The target, an ABM domain-containing protein from bacteria: MTYGCIVSMKTTPGSRDEVVAILLGAADGLPAAGCDAYVVGLADDDDVTIWVTEVWRSKEHHDASLELPEARAAMGKAMPLLTGEFTKQELAIAGGLGL

The starting design, a 68-residue minibinder: PSRRELEEEAARVAEEIFQLILYYFQTAGRSPDAGSERARREREEVQAALAEGIRRLRRILRALEALN

Structure prediction before any mutation:
């Protein structure tokens, strides 16, 4: 089953652009890991919230990707710039333009 | 505390945060639709632990920066 999730995270004041760069810089390996879409957005109603929309071949591919060395490295760089406030909505993907 | 002691503490705290993030994204965060009071409380506890861990990590990193 094609798996999706929508994640939000919050950064400390002034750190959002840096976290976005870290996330986008780590995205190159995701297609090989089974990622079909990885979209990083900036909330338009504050300056600290990042939304990430992801589509994966399966939930198993997504879960495995979290332990990749590149994902751990990106998390380690981003971690001190975050507040710890996260949300996640899991989705069964019914399809989409660009997929 | 010495530079080495601070570096070791930062590594321990970062690993704890990473494990909490894995847990949240693979388990507790994944079951919000369970709707139970226990599941909600568990999610809240994980989120609080994440926030506290990150605050600790920032303090350690600031202390290391001050030694430079």
């Amino acid at each position: 089953m094609t798996y999706g999730c929508i994640v939000s995270m919050k950064t400390t004041p002034g750190s959002r652009d840096e976290v976005v760069a870290i996330l986008l810089g780590a995205a190159d390996g995701l297609p090989a890991a089974g990622c079909d879409a990885y979209v990083v957005g900036l909330a338009d109603d504050d300056d600290v919230t990042i939304w990430v929309t992801e589509v994966w071949r399966s939930k198993e591919h997504h879960d495995a990707s979290l332990e990749l060395p590149e994902a751990r490295a990106a998390m380690g760089k981003a971690m001190p710039l975050l507040t710890g406030e996260f949300t996640k909505q899991e989705l069964a993907i019914a399809g989409g333009l660009g997929l | 505390p010495s530079r080495r002691e601070l570096e070791e503490e930062a590594a321990r705290v970062a690993e704890e945060i990473f494990q909490l993030i894995l847990y949240y994204f693979q388990t507790a965060g994944r079951s919000p639709d369970a709707g139970s009071e226990r599941a909600r409380r568990e999610r809240e506890e994980v989120q609080a632990a994440l926030a506290e861990g990150i605050r600790r990590l920032r303090r350690i990193l600031r202390a290391l920066e001050a030694l430079n």

The site spans a helical surface of the target, bearing L66, R72, M75, M79 and P80, and neighboring strands bearing V7, F86, K88 and E90. The binder's first helix lays I17, F18, I21 and L22 against the helical surface and Y24 and F25 against the strands, while its E15 forms a salt bridge with target R72. The second helix runs from target F86 to P80.

The structures and binding effects described here, however plausible, are computed rather than measured. Each design is made from, and compared with, the best so far, called the parent. All edits are to the binder.

The F18Y variant is predicted to bind about as well as the parent. Phenylalanine rests against target R72 and M75. Tyrosine keeps these contacts, reaches M79 and hydrogen-bonds to the backbone of L66. The bond may only repay the cost of taking a hydroxyl out of water, and the edit is set aside.

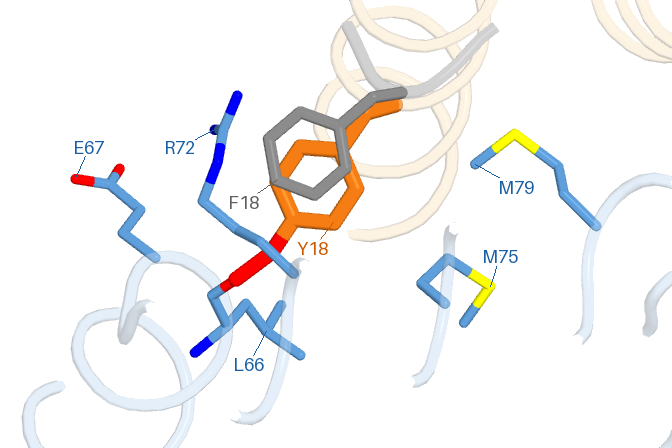
F18Y near target L66, R72, M75 and M79, with the old side chain gray, the new one orange and target residues blue. These views use one predicted model apiece and draw its polar contacts as dashes; a bond that most other predictions lack is treated as absent in the text.

I17V seems, in the model, to help binding. Valine is one carbon smaller than isoleucine, and both lie against target M79, so the contacts do not explain the gain. This design becomes the parent.

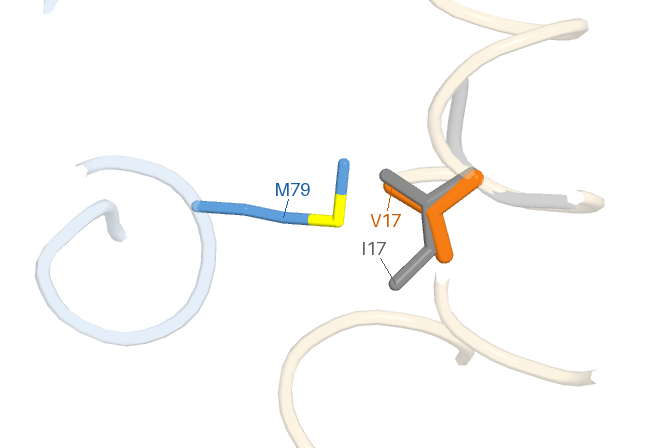
I17V beside target M79.

The predicted affinity of F18Y, now made alongside V17, comes out even with the parent's. The ring still meets target R72 and M75, and tyrosine again bonds to the L66 backbone without evident benefit. The parent keeps F18.

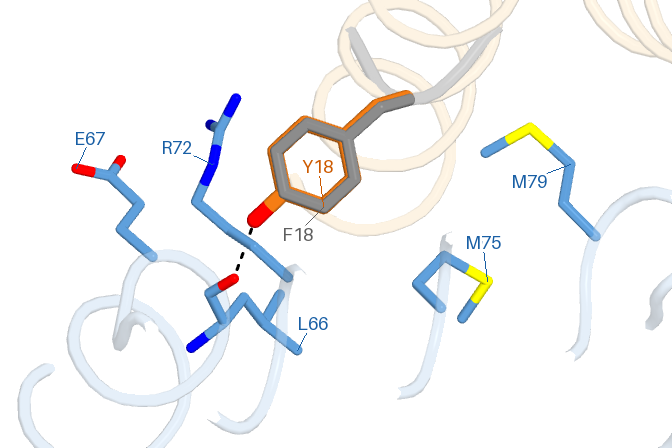
F18Y among target L66, E67, R72, M75 and M79.

The binder bearing Q19I is expected to engage the target less tightly than the parent does. Glutamine only grazes target R72, and isoleucine makes no lasting contact. A polar side chain probably suits this rim position better than a hydrophobic one with nothing to cover. Q19 stays.

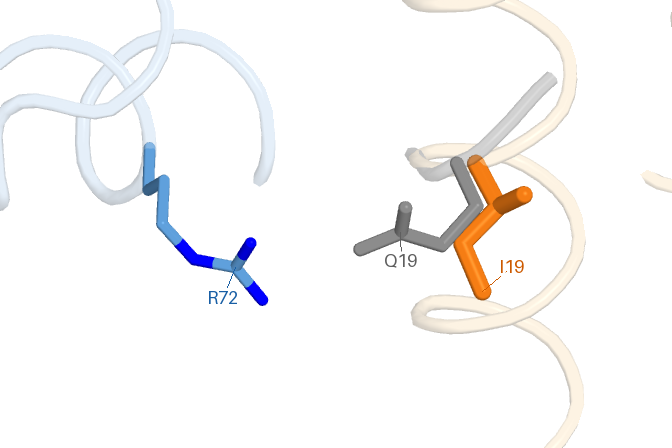
Q19I near target R72.

The variant with A14W and L22Y is predicted to bind worse. Where alanine just brushes target M79, tryptophan spreads over R72, G76 and M79, while tyrosine keeps leucine's contacts with target L66 and E67. The added bulk may fit poorly, but neither edit can be blamed alone, and both are dropped.

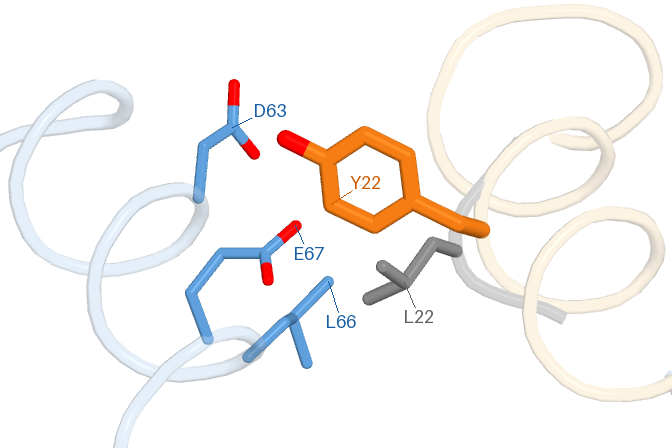
L22Y beside target D63, L66 and E67.

Together, Y24D and L50S appear to hurt computed binding. In the parent, both positions lean on target F86, and the tyrosine also hydrogen-bonds to its backbone. The short, polar replacements lose steady contact altogether, which probably leaves the target's aromatic ring poorly covered. Neither is kept.

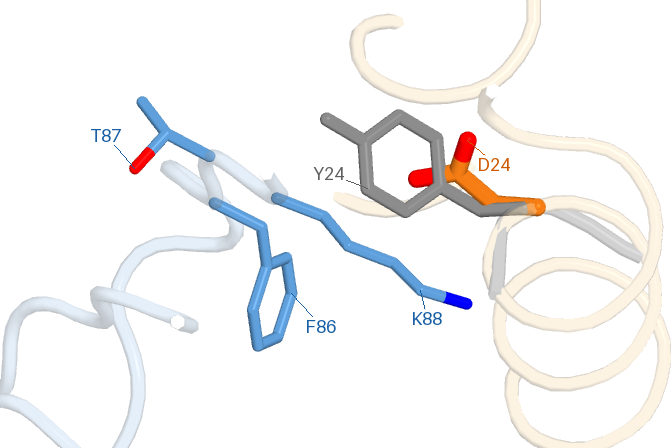
Y24D opposite target F86, T87 and K88.

The modelled affinity of the L50M variant comes out ahead. Methionine touches target F86 as leucine does, but its longer, unbranched chain may adapt better to the ring. Hydrogen bonds also appear elsewhere, from the binder's Y24 backbone to target K88 and from binder Q26 to the target's D63 backbone, suggesting a small change in seating. This design is the new parent.

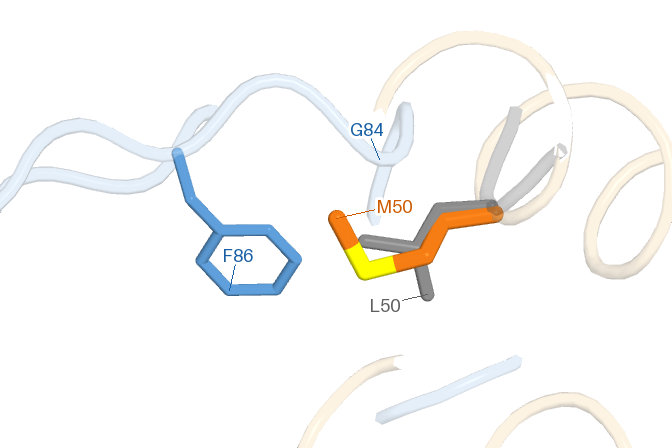
L50M beside target G84 and F86.

With F18M and I21F, the binder is predicted to hold the target about as tightly as before. Methionine retains the contacts with target R72 and M75 and adds M79, while phenylalanine takes over isoleucine's contacts with target M75 and F86. The patch seems to accept this redistribution of hydrophobic bulk, though opposing effects could also cancel. The parent is unchanged.

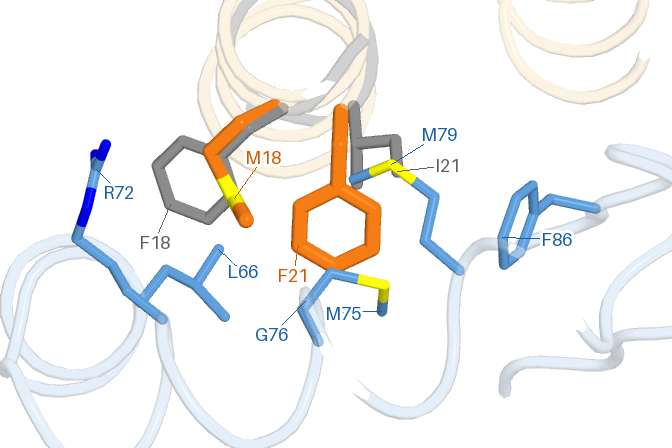
F18M and I21F near target R72, M75, M79 and F86.

The L57I variant binds worse in the prediction and is discarded. Leucine spans target M79 and P80, whereas isoleucine, branched nearer the backbone, reaches only M79. Farther away, the binder's Y24 backbone loses its bond to target K88, and binder R30 parts from target K59. Since the side chains are isomers, shape is the likely cause.

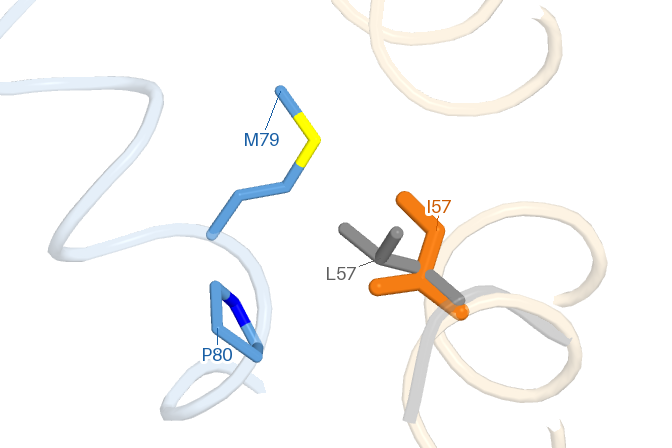
L57I beside target M79 and P80.

A51K seems not to matter for predicted binding. Alanine scarcely reaches target T83 and G84, while lysine lies along G84 and E85, and binder A28 gains contact with target K88. Losses may offset these gains: the hydrogen bonds that came with L50M disappear, and binder R30 no longer rests on target E90. A51 stays.

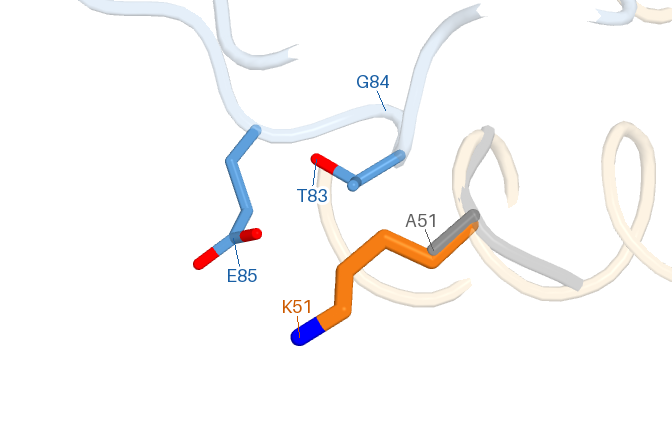
A51K near target T83, G84 and E85.

With A10L and R30S, computed affinity comes out level with the parent's. Position 10 has no stable contact before or after. Arginine 30 forms a salt bridge with target E90 but sits near the like charge of K59. Serine instead hydrogen-bonds to target K88 and E90, and elsewhere binder I21 meets target M79. The exchange removes both an attraction and a likely repulsion, and this pair is not carried forward.

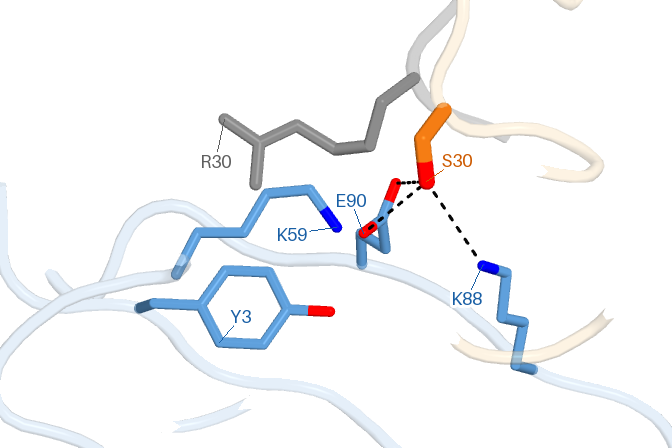
R30S among target Y3, K59, K88 and E90.

The binder bearing F25W and Q47E is predicted to engage the target far less tightly. Phenylalanine nestles among target V7, F86 and K88, but tryptophan leaves V7 for L66 and M75, while still touching F86 and bonding to K88 through its own backbone. Glutamine 47 hydrogen-bonds to the target's F86 backbone, whereas glutamate, which lacks a side-chain donor, merely skims G84. An oversized ring, a lost bond or both could be responsible, and both edits are dropped.

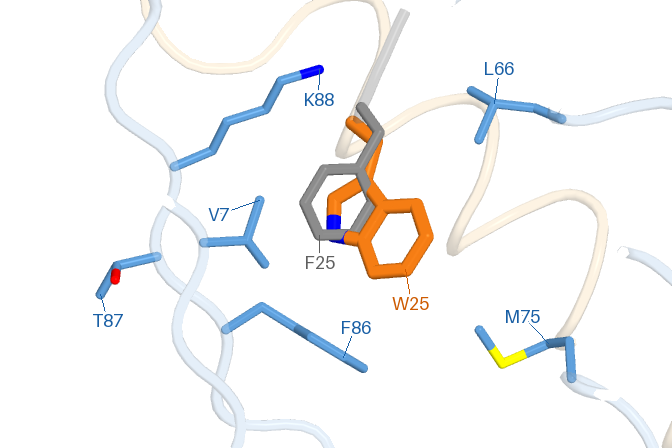
F25W among target V7, L66, M75, F86 and K88.

The variant combining F18Y and R30S is predicted to bind better and becomes the parent. Tyrosine keeps the contacts with target R72 and M75, this time without the L66 bond, and binder I21 leaves target M75. Serine again bonds to target K88 and E90 and removes the positive charge beside K59. Relief of that repulsion may contribute, but R30S brings no gain with A10L, nor does F18Y alone in earlier parents, so the credit belongs to the pair.

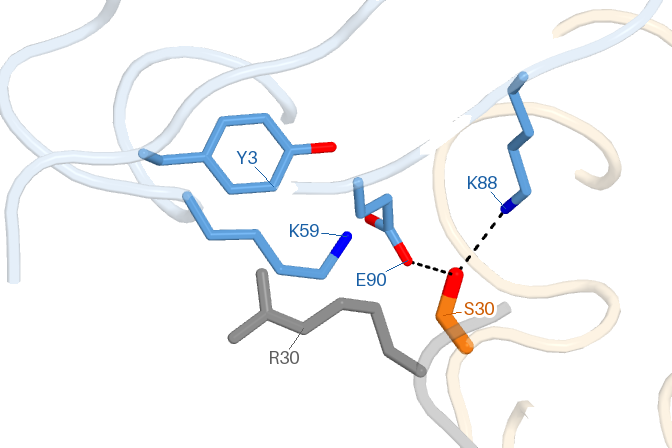
R30S with target Y3, K59, K88 and E90.

E15W with Y24T seems to hurt modelled binding severely. Tryptophan gives up the salt bridge to target R72 and finds no steady partner. Threonine barely reaches target K88, losing tyrosine's packing and hydrogen bonds at F86 and K88. Binder S30 also loses its bond to K88, although binder I21 regains target M75. Separate anchors fail together, so their shares are unknown. The parent stands.

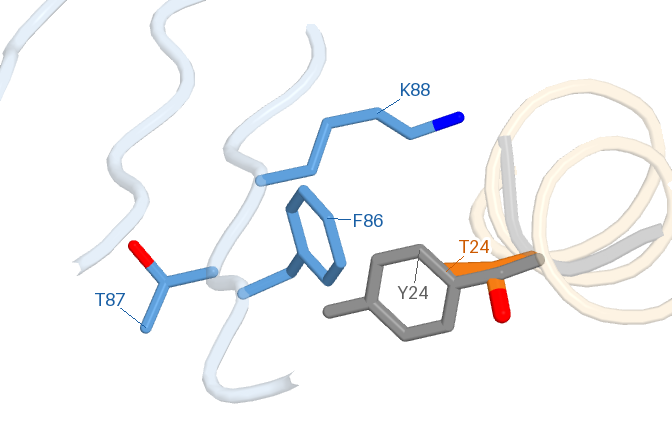
Y24T opposite target F86, T87 and K88.

The expected affinity of the design with A14V and L22F falls behind the parent's. Valine firms up alanine's faint contact with target M79, but phenylalanine keeps only target L66, losing E67. Binder Y24 and Q26 lose hydrogen bonds to target K88, K59 and D63, while binder I21 gains target F86 and binder Q47 bonds to the target's G84 backbone. The larger side chains may displace the helix, and neither is retained.

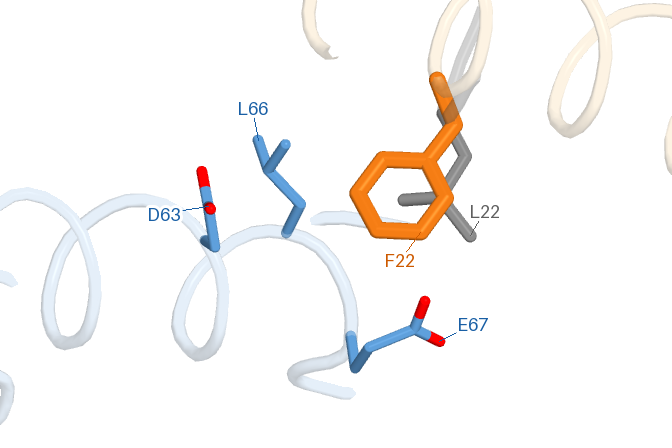
L22F beside target D63, L66 and E67.

The Y24F binder is computed to engage the target about as tightly as the parent, which stays in place. Removing the hydroxyl costs the bond to the target's F86 backbone, but the ring still covers F86 and K88 and adds T87, and the backbone bond to K88 survives. The ring thus appears to matter more than the hydroxyl.

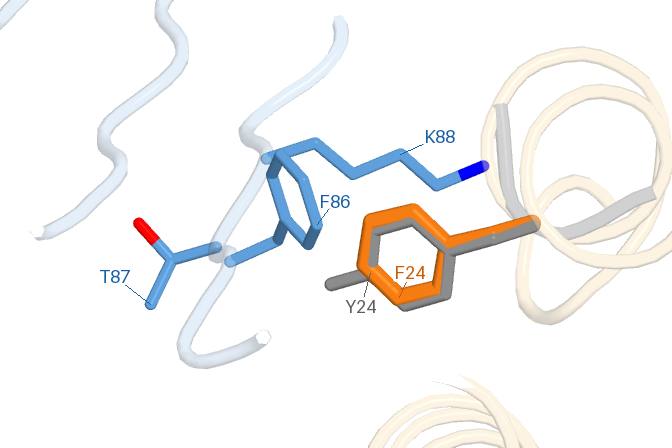
Y24F opposite target F86, T87 and K88.

The L61K variant is predicted to bind worse. Both side chains touch target P80, and binder I21 regains target M75, so no lost contact explains the result. A charged group may simply be a poorer neighbor for the nonpolar proline ring. L61 stays.

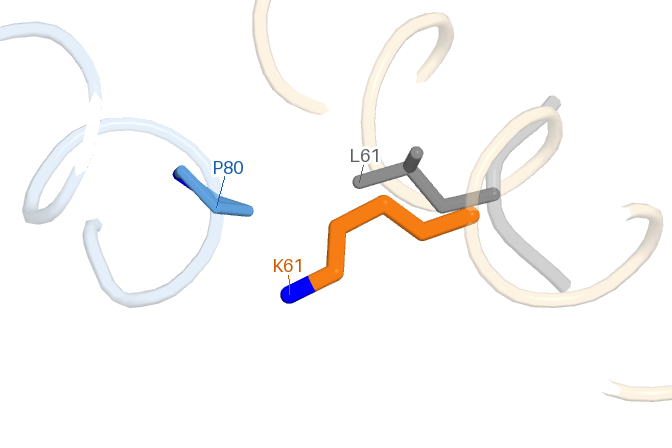
L61K beside target P80.

Y18I appears to weaken predicted binding. Isoleucine keeps target M75 and adds M79 but lets go of R72. Nearby, binder L22 loses target E67 and binder I21 gains target M75. Phenylalanine, tyrosine and methionine all reach R72 from this position, so isoleucine is plausibly too short. The edit is not kept.

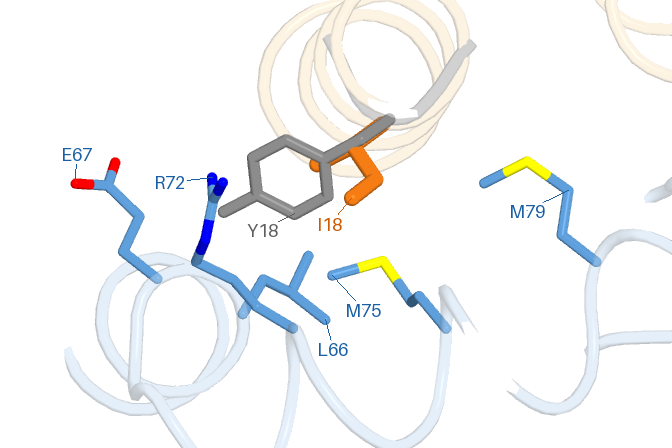
Y18I among target L66, E67, R72, M75 and M79.

The best design overall carries I17V, F18Y, R30S and L50M, and is predicted to bind far better than the start, with a confidently modelled interface.

Its sequence: PSRRELEEEAARVAEEVYQLILYYFQTAGSSPDAGSERARREREEVQAAMAEGIRRLRRILRALEALN

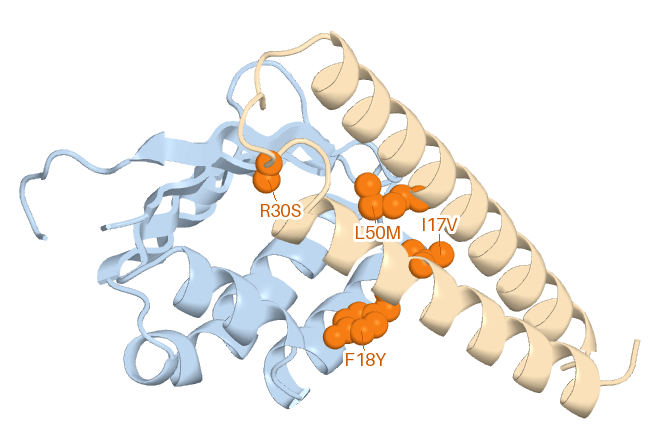
The final complex, with the target pale blue, the binder pale orange and side chains that differ from the start as orange spheres.

The predictions favor a binder that encloses target F86 and follows its strand. That means an aromatic ring at binder position 24, with the hydroxyl optional, phenylalanine at 25, glutamine at 47 to bond with the target backbone, and flexible methionine at 50. A small, neutral serine at 30 suits target K88 and E90, though its benefit shows only together with tyrosine at 18.

On the helical surface, the predictions favor valine at 17 against target M79, and glutamate at 15 with a long or aromatic side chain at 18 against target R72. Leucine is preferred at 22, against target L66, and at 57 and 61, over target M79 and P80.

They disfavor isoleucine at 18, 19 or 57 and lysine at 61. On the evidence of paired edits, they also disfavor enlarging 14 and 22, placing short polar residues at 24 and 50, and above all combining F25W with Q47E or E15W with Y24T. Across this site, matching shape and polarity appears to count for more than adding bulk.